Biochemist: The target is the transcription regulator PadR N-terminal domain-containing protein from Paenibacillaceae.

Target sequence: MIPLLILGLLKDCGQSSAYELLNVFKERDYRYLVHMTKGSLYYNLQKLAGEGLVQLVEVVSVNNYPEQYIYEITPQGNEHFTSLMAKYSLQTDDITLAFYMTTLFAHQYDPGQFKSAVAVQMEQTRRKIAEIDHVLDAKQDRIYDTAKSMMNNVRAHHELNLKWFQVLLEQ

Starting minibinder sequence: MSLLDIDYETIAEMGEAGRALNYALHHARAALKDPAKGEALRALLREYFTDEQVEEFFRNFGQ

The predicted pose of the binder on its target:
């Protein structure tokens, strides 16, 4: 997933450093859609470079800032992007939650502790919905329609989980 | 805090230690593949960071 994201961002933004890619990821709120650590971005960027799918075009320094390594996508990288797009277009993900296991074995757990855990899940889930709502309200005209559609889908999954947690709490 | 969690702006303020960390971020994959490069990069980072910080950096890189 991260290689496709890097290749897609380089096609979109042109020549970019890892720092610039991290800023784009933050500014576009992709943290609500994709889990990516800084270390995994740097690792995969170097891996793609070693595979000839991106290339280092320049190393620059500005006013005592650390050197930025500037990358661009290669023709082979464009072909790999298309291949990964086709691969993920044929993939249908399961919907799984760690809390499914907690619920599955709840009868082997202290009932008071389980209900407290459900209440915590509901509070945390409401916080995630509020964060998404804040972004959508503050940035709605600066978010691509497809990204907004994906964020609304993520929000809807959280809303569905709240309904499920409420049922668990009332039992 | 992990060395991998330090942002670019903070790295820029760290002087020589920041330059060493920035170099490591851009060469860590090669260092993972080549023991000689791995030893050299660890030695560079240990000039500025604890052994524990350096090993955590390599353990978590690419994760």
């Amino acid at each position: 997933m991260i290689p496709l994201l890097i290749l897609g961002l380089l096609k979109d933004c042109g020549q970019s450093s890892a720092y610039e890619l991290l800023n784009v990821f933050k500014e576009r709120d992709y943290r609500y859609l994709v889990h990516m650590t800084k270390g995994s971005l740097y690792y995969n960027l170097q891996k793609l470079a070693g595979e000839g799918l991106v290339q280092l075009v320049e190393v620059v320094s500005v006013n005592n800032y650390p050197e930025q390594y500037i990358y661009e996508i290669t023709p082979q990288g464009n072909e790999h992007f298309t291949s990964l797009m086709a691969k993920y277009s044929l993939q249908t993900d399961d919907i799984t939650l760690a809390f499914y296991m907690t619920t599955l074995f709840a009868h082997q757990y202290d009932p008071g502790q389980f209900k407290s855990a459900v209440a915590v899940q509901m509070e945390q889930t409401r916080r995630k919905i509020a964060e998404i709502d804040h972004v959508l309200d503050a940035k709605q005209d600066r978010i691509y329609d497809t990204a907004k559609s994906m964020m609304n889908n993520v929000r809807a999954h959280h809303e569905l989980n709240l309904k499920w947690f409420q049922v668990l709490l009332e039992q | 805090m992990s060395l991998l969690d330090i942002d670019y702006e903070t790295i820029a303020e760290m002087g020589e230690a920041g330059r060493a960390l920035n170099y490591a971020l851009h060469h860590a994959r090669a260092a993972l593949k080549d023991p000689a490069k791995g030893e050299a990069l660890r030695a560079l980072l240990r000039e500025y960071f604890t052994d524990e910080q350096v090993e955590e950096f390599f353990r978590n890189f690419g994760q």

Structural biologist: All structures and effects on binding here are computed predictions, not measurements.

Biochemist: In the first trial, would methionine in place of the binder's Ile11 be a predicted gain or loss for binding?

Structural biologist: A large loss. Ile11, in the binder's first helix, rests against the target's Pro66, and the variant has no reliable placement. A compact, branched side chain may fit that ring better than flexible methionine.

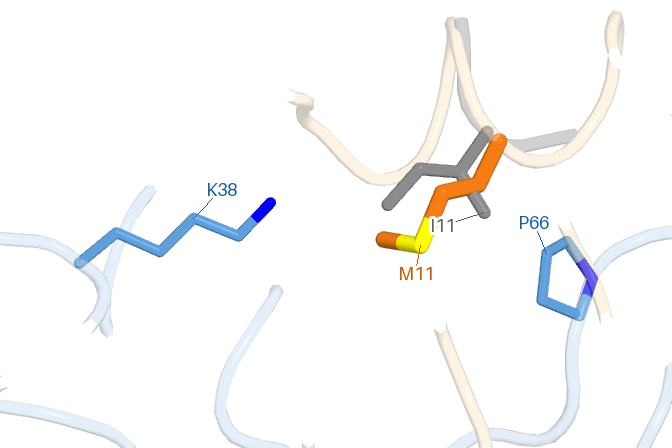
Methionine (orange) in place of Ile11 (gray), overlaid on the parent pose beside target Lys38 and Pro66 (blue). In every panel, a dashed line is a polar contact in that particular model; some don't hold up in repeat predictions, and the text doesn't count them.

Biochemist: In which direction does methionine in place of the binder's His27 push predicted binding?

Structural biologist: Sharply downward. His27, in the second helix, lies against the target's Tyr69. With methionine the complex is uncertain, so I can only infer that ring-to-ring contact matters here.

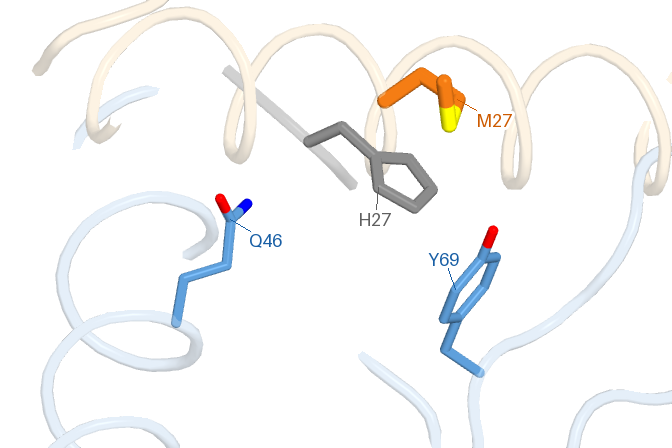
Methionine in place of His27, overlaid on the parent pose near target Gln46 and Tyr69.

Biochemist: Does aspartate in place of the binder's Tyr8 strengthen predicted binding?

Structural biologist: No, it weakens it. From the first helix, Tyr8 nestles among the target's Tyr19, Tyr65, Pro66 and Gln68, hydrogen-bonding to Gln68 and the Pro66 backbone. The variant's placement is doubtful, but short, charged aspartate probably cannot fill that space.

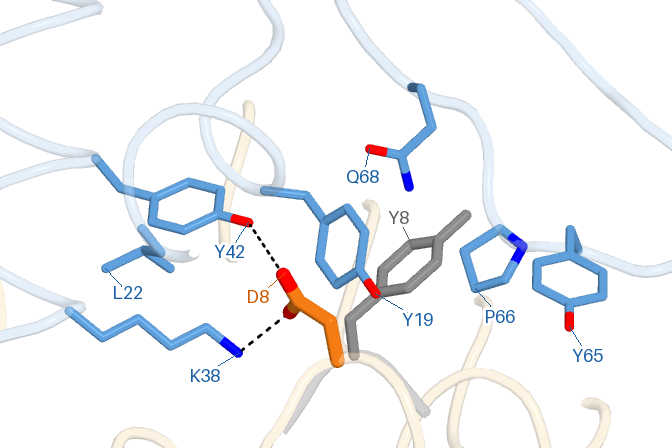
Aspartate in place of Tyr8, with target Tyr19, Tyr65, Pro66 and Gln68.

Biochemist: Is predicted binding worse or better with arginine in place of the binder's Ala28?

Structural biologist: Much worse. Ala28, in the second helix, only grazes the target's Gln46. No dependable arrangement emerges with arginine, perhaps because there is little room for anything beyond a methyl group.

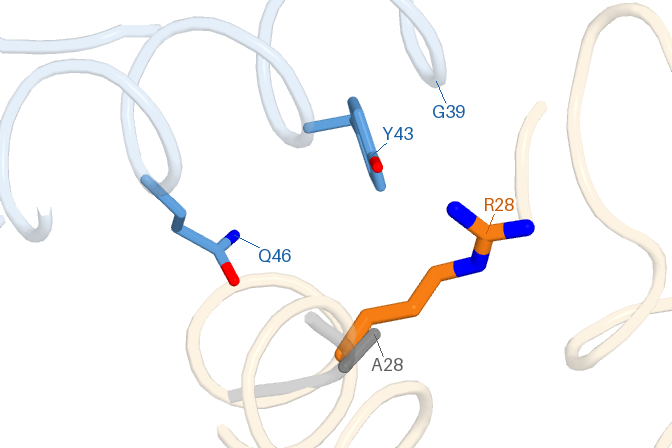
Arginine in place of Ala28, overlaid on the parent pose near target Gly39, Tyr43 and Gln46.

Biochemist: True or false: with alanine in place of Tyr8, the binder is predicted to bind less well than the parent sequence.

Structural biologist: True, far less well, and its position becomes uncertain. Alanine has neither the ring that meets the target's Tyr19, Tyr65 and Pro66 nor a hydroxyl for hydrogen bonding. Since it is neutral, charge alone probably doesn't explain the aspartate result.

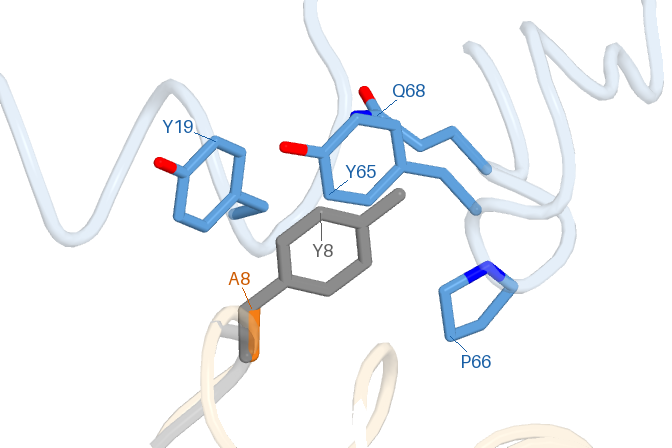
Alanine in place of Tyr8, overlaid on the parent pose among target Tyr19, Tyr65, Pro66 and Gln68.

Biochemist: Would leucine in place of the binder's Arg29 be a predicted gain or loss?

Structural biologist: A large loss. Arg29, in the second helix, lies along the target's Tyr43, Gln46 and Lys47, with a backbone hydrogen bond to Gln46. The variant cannot be placed convincingly; leucine's forked shape may fit poorly here.

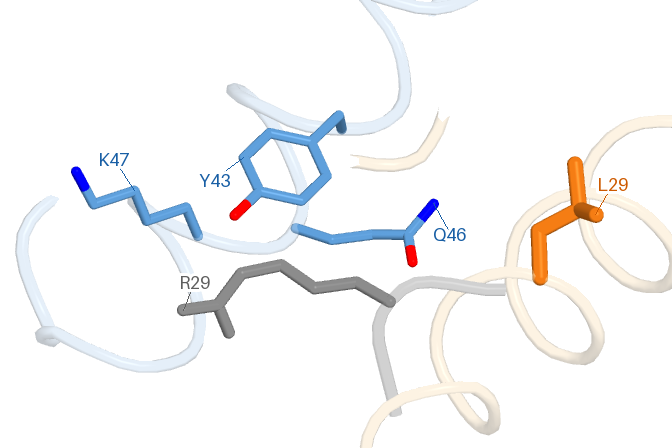
Leucine in place of Arg29, overlaid on the parent pose by target Tyr43, Gln46 and Lys47.

Biochemist: Which way does alanine in place of the binder's Arg29 push predicted binding?

Structural biologist: Upward, so this becomes the parent sequence. Ala29 gives up the target's Lys47 but keeps Tyr43, Gln46 and the backbone hydrogen bond, while the binder's Ala28 gains its own backbone bond to Gln46. Removing positive charge beside Lys47 may help, though leucine shows that this is not enough.

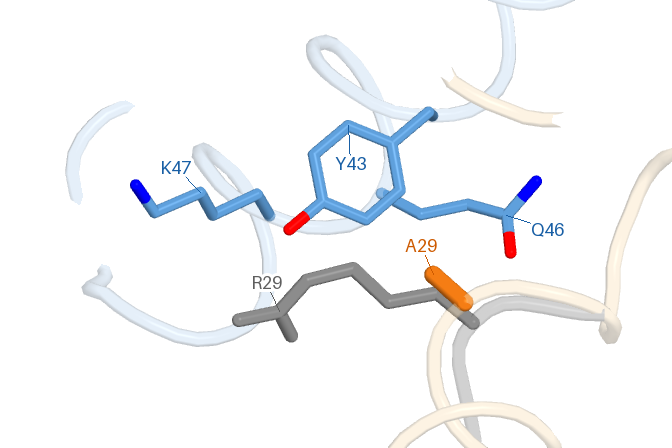
Alanine in place of Arg29, with target Tyr43, Gln46 and Lys47.

Biochemist: Does methionine in place of the binder's Glu9 strengthen modelled binding?

Structural biologist: No, it stays about the same, and the edit isn't kept. Glu9, in the first helix, touches and hydrogen-bonds to the target's Tyr19, whereas methionine leans on the target's Tyr65. The exchange seems roughly even.

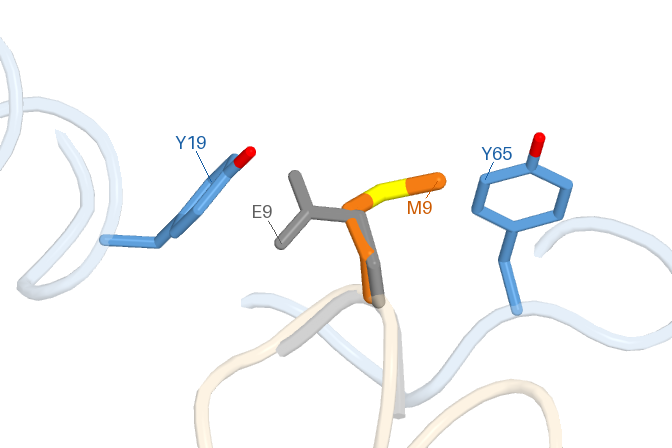
Methionine in place of Glu9, with target Tyr19 and Tyr65.

Biochemist: With Ala29 now present, is predicted binding worse or better with aspartate in place of the binder's Tyr8?

Structural biologist: Much worse. Aspartate still touches the target's Tyr19 and forms a salt bridge with Lys38, but loses Tyr65, Pro66 and Gln68, hydrogen bonds included. The charge pair apparently cannot repay that loss.

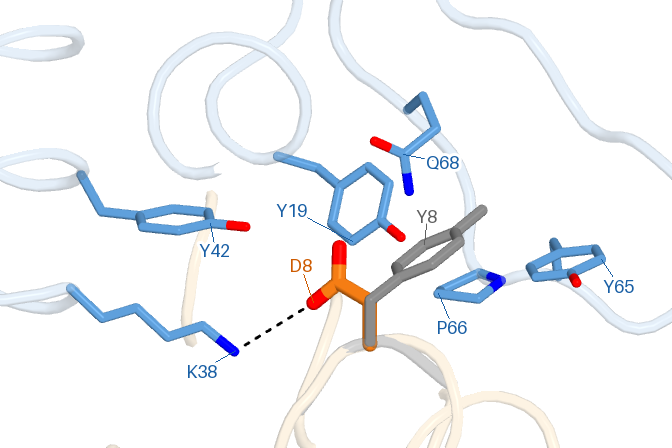
Aspartate in place of Tyr8, with target Tyr19, Lys38, Tyr65, Pro66 and Gln68.

Biochemist: True or false: proline in place of the binder's Gly62 lowers predicted binding.

Structural biologist: True, greatly. Gly62, in the binder's closing loop, makes a backbone-to-backbone hydrogen bond with the target's Gly39. The variant has no trustworthy pose. Proline restricts the backbone and lacks an amide hydrogen, and either could disrupt that close approach.

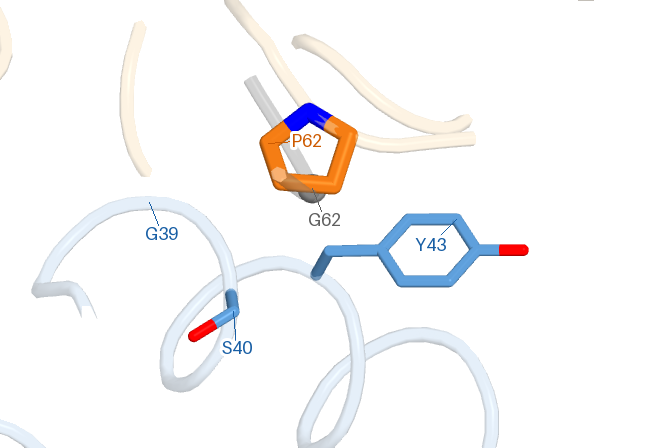
Proline in place of Gly62, with target Gly39, Ser40 and Tyr43.

Biochemist: Would methionine in place of the binder's Tyr23 be a predicted gain or loss?

Structural biologist: A large loss, leaving the complex uncertain. Tyr23, in the second helix, only brushes the target's Tyr69, so its contacts don't explain the drop.

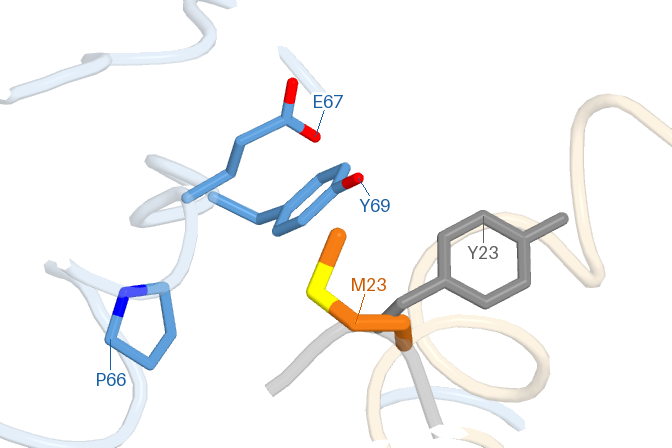
Methionine in place of Tyr23, with target Pro66, Glu67 and Tyr69.

Biochemist: In which direction does glutamine in place of the binder's Leu25 push predicted binding?

Structural biologist: Downward. Leu25, in the second helix, meets the target's Lys38 and Tyr42. Glutamine keeps Tyr42 and the backbone hydrogen bond to Gln46 but loses Lys38, while the binder's Leu4 replaces its Phe61 against the target's Gly39. A polar amide probably suits Tyr42's ring less than a hydrocarbon does.

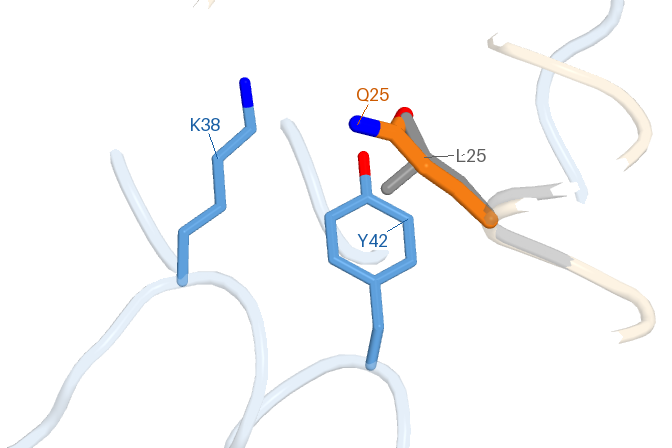
Glutamine in place of Leu25, with target Lys38 and Tyr42.

Biochemist: Does histidine in place of the binder's Phe61 strengthen predicted binding?

Structural biologist: No, it weakens it greatly. From the closing loop, Phe61 covers the target's Gly39, Tyr42 and Tyr43. Histidine gives no credible placement, suggesting that this patch prefers a larger, less polar ring.

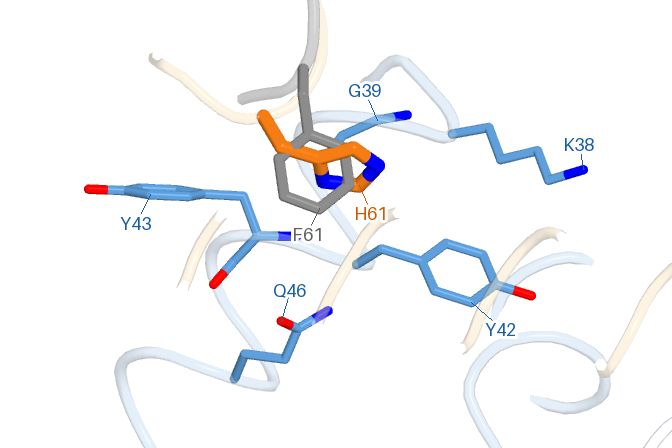
Histidine in place of Phe61, overlaid on the parent pose near target Gly39, Tyr42 and Tyr43.

Biochemist: Is modelled binding worse or better with valine in place of the binder's Ala28?

Structural biologist: Much worse. Ala28 now hydrogen-bonds through its backbone to the target's Gln46, and valine leaves the pose unresolved. As with arginine, crowding is plausible, and valine also favors helices less than alanine does.

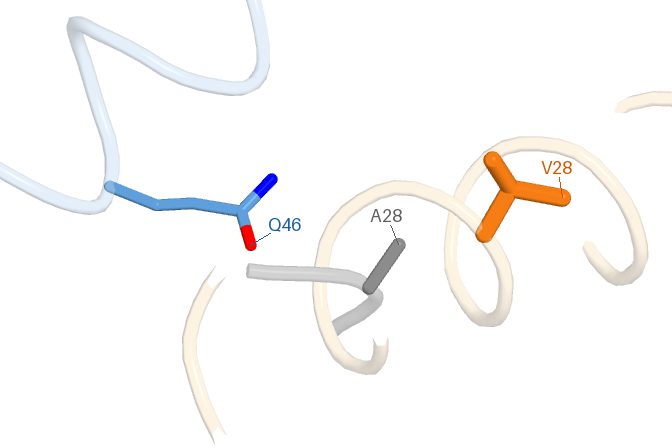
Valine in place of Ala28, overlaid on the parent pose beside target Gln46.

Biochemist: True or false: leucine in place of the binder's Gly62 lowers predicted binding.

Structural biologist: True. Leucine reaches the target's Tyr43, but the backbone bond to Gly39 disappears, as does the one from the binder's Ala28 to Gln46. Together with proline, this suggests that glycine lets the backbones meet.

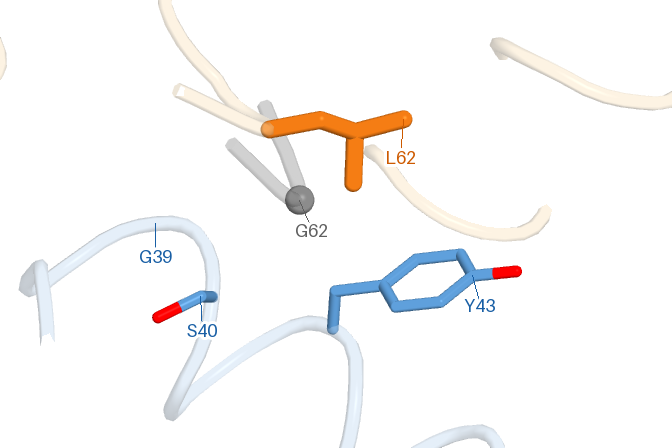
Leucine in place of Gly62, with target Gly39, Ser40 and Tyr43.

Biochemist: Would valine in place of the binder's His26 be a predicted gain or loss?

Structural biologist: A large loss. His26, in the second helix, spans the target's Tyr42 and Tyr69. Valine retains Tyr69 and adds a backbone hydrogen bond to Gln46, but loses Tyr42. It may be too short to replace the ring.

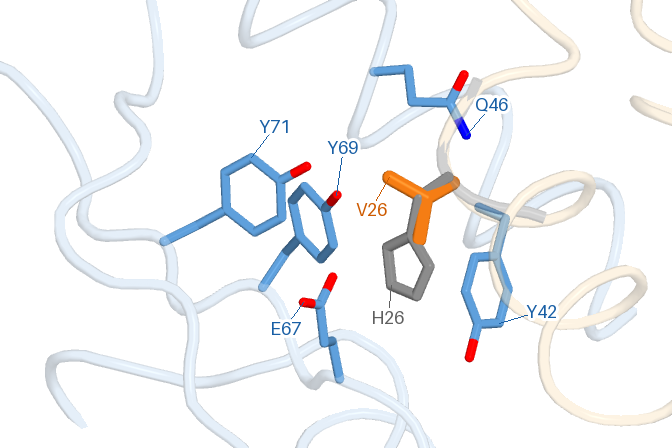
Valine in place of His26, with target Tyr42, Gln46 and Tyr69.

Biochemist: Which way does glutamate in place of the binder's Ile6 push predicted binding?

Structural biologist: Steeply downward. This residue in the opening loop keeps its backbone hydrogen bond to the target's Lys38, but gains no salt bridge. Elsewhere, the binder's Leu4 reaches Gly39, its Glu9 leaves Tyr19, and its Ala28 loses the bond to Gln46. These shifts don't clearly explain so large a drop.

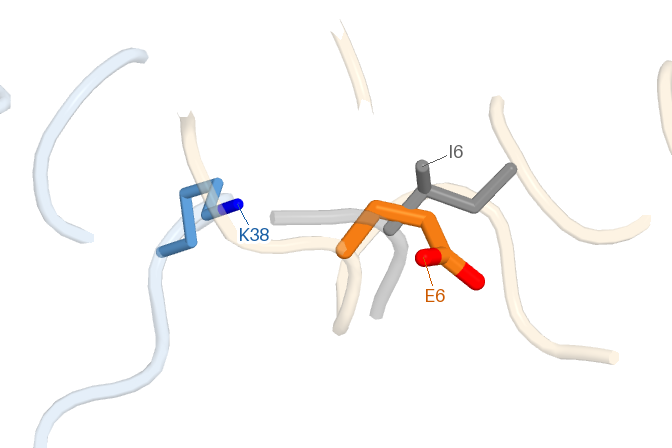
Glutamate in place of Ile6, with target Lys38.

Biochemist: Does isoleucine in place of the binder's Leu25 strengthen predicted binding?

Structural biologist: Yes, and it joins the parent sequence. Ile25 keeps the target's Tyr42 and the backbone bond to Gln46, but loses Lys38. The binder's Leu4 settles against Gly39 and Tyr42, its Asp5 takes over from Ile6 in backbone bonding to Lys38, and its Glu9 leaves Tyr19. Unlike glutamine, isoleucine stays nonpolar, and its shape may let the opening loop fit better.

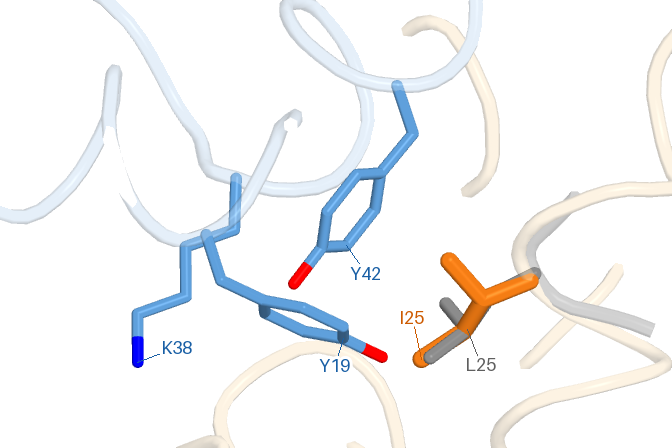
Isoleucine in place of Leu25, with target Tyr19, Lys38 and Tyr42.

Biochemist: Is predicted binding worse or better with tyrosine in place of the binder's Ala29?

Structural biologist: Better, so it is kept. In the current parent sequence, Ala29 contacts only the target's Gln46. Tyrosine preserves that backbone hydrogen bond and extends across Tyr43, Gln46 and Lys47. Its flat ring plausibly covers this surface without arginine's charge or leucine's forked shape.

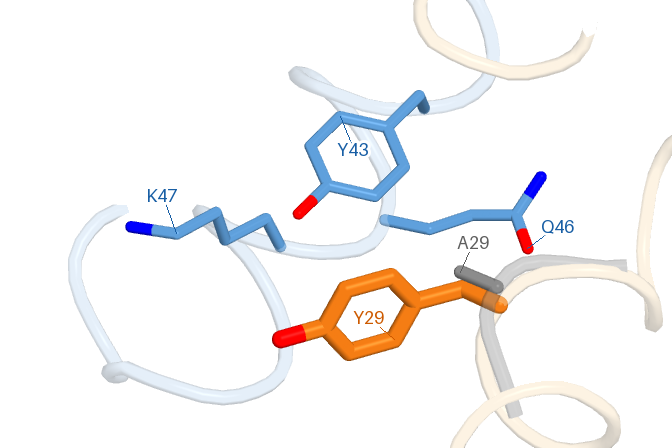
Tyrosine in place of Ala29, with target Tyr43, Gln46 and Lys47.

Biochemist: Which design is best overall?

Structural biologist: The one with isoleucine in place of Leu25 and tyrosine in place of Arg29. It is predicted to bind far better than the start, with a confidently modelled interface.

Final sequence: MSLLDIDYETIAEMGEAGRALNYAIHHAYAALKDPAKGEALRALLREYFTDEQVEEFFRNFGQ

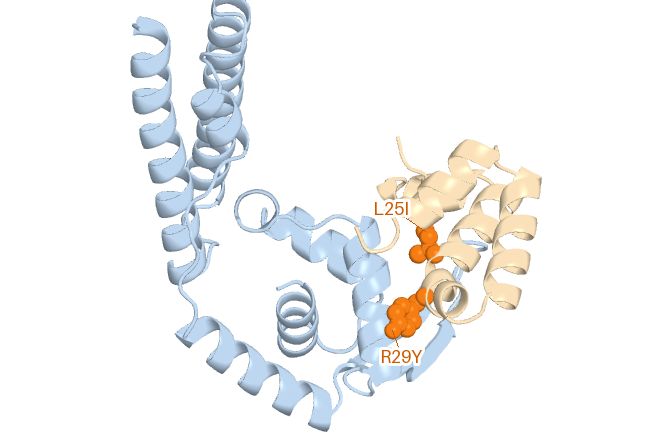
The final complex, with the target pale blue, the binder pale orange, and the changed side chains, Ile25 and Tyr29, as orange spheres.

Biochemist: What does this target want from a binder?

Structural biologist: The predictions favor rings and well-fitted nonpolar side chains against its tyrosine-rich surface. Around the target's Tyr19 and its loop at Tyr65 and Pro66, they favor the binder's Tyr8, with its ring and hydrogen bonds, and branched Ile11. Near the target's Tyr69, they favor keeping the rings of the binder's Tyr23, His26 and His27.

Along the target helix bearing Tyr42, Tyr43, Gln46 and Lys47, they favor nonpolar isoleucine at binder position 25, phenylalanine at 61 and tyrosine at 29, where alanine also beats arginine but leucine does not. Small residues are preferred where backbone hydrogen bonds matter: the binder's Ala28 near the target's Gln46, and its Gly62 against the target's Gly39.

Binder position 9 tolerates methionine. The predictions argue against enlarging positions 28 or 62, removing the interface rings, making 25 or 61 more polar, or placing acids at 6 or 8, even with the target's Lys38 nearby.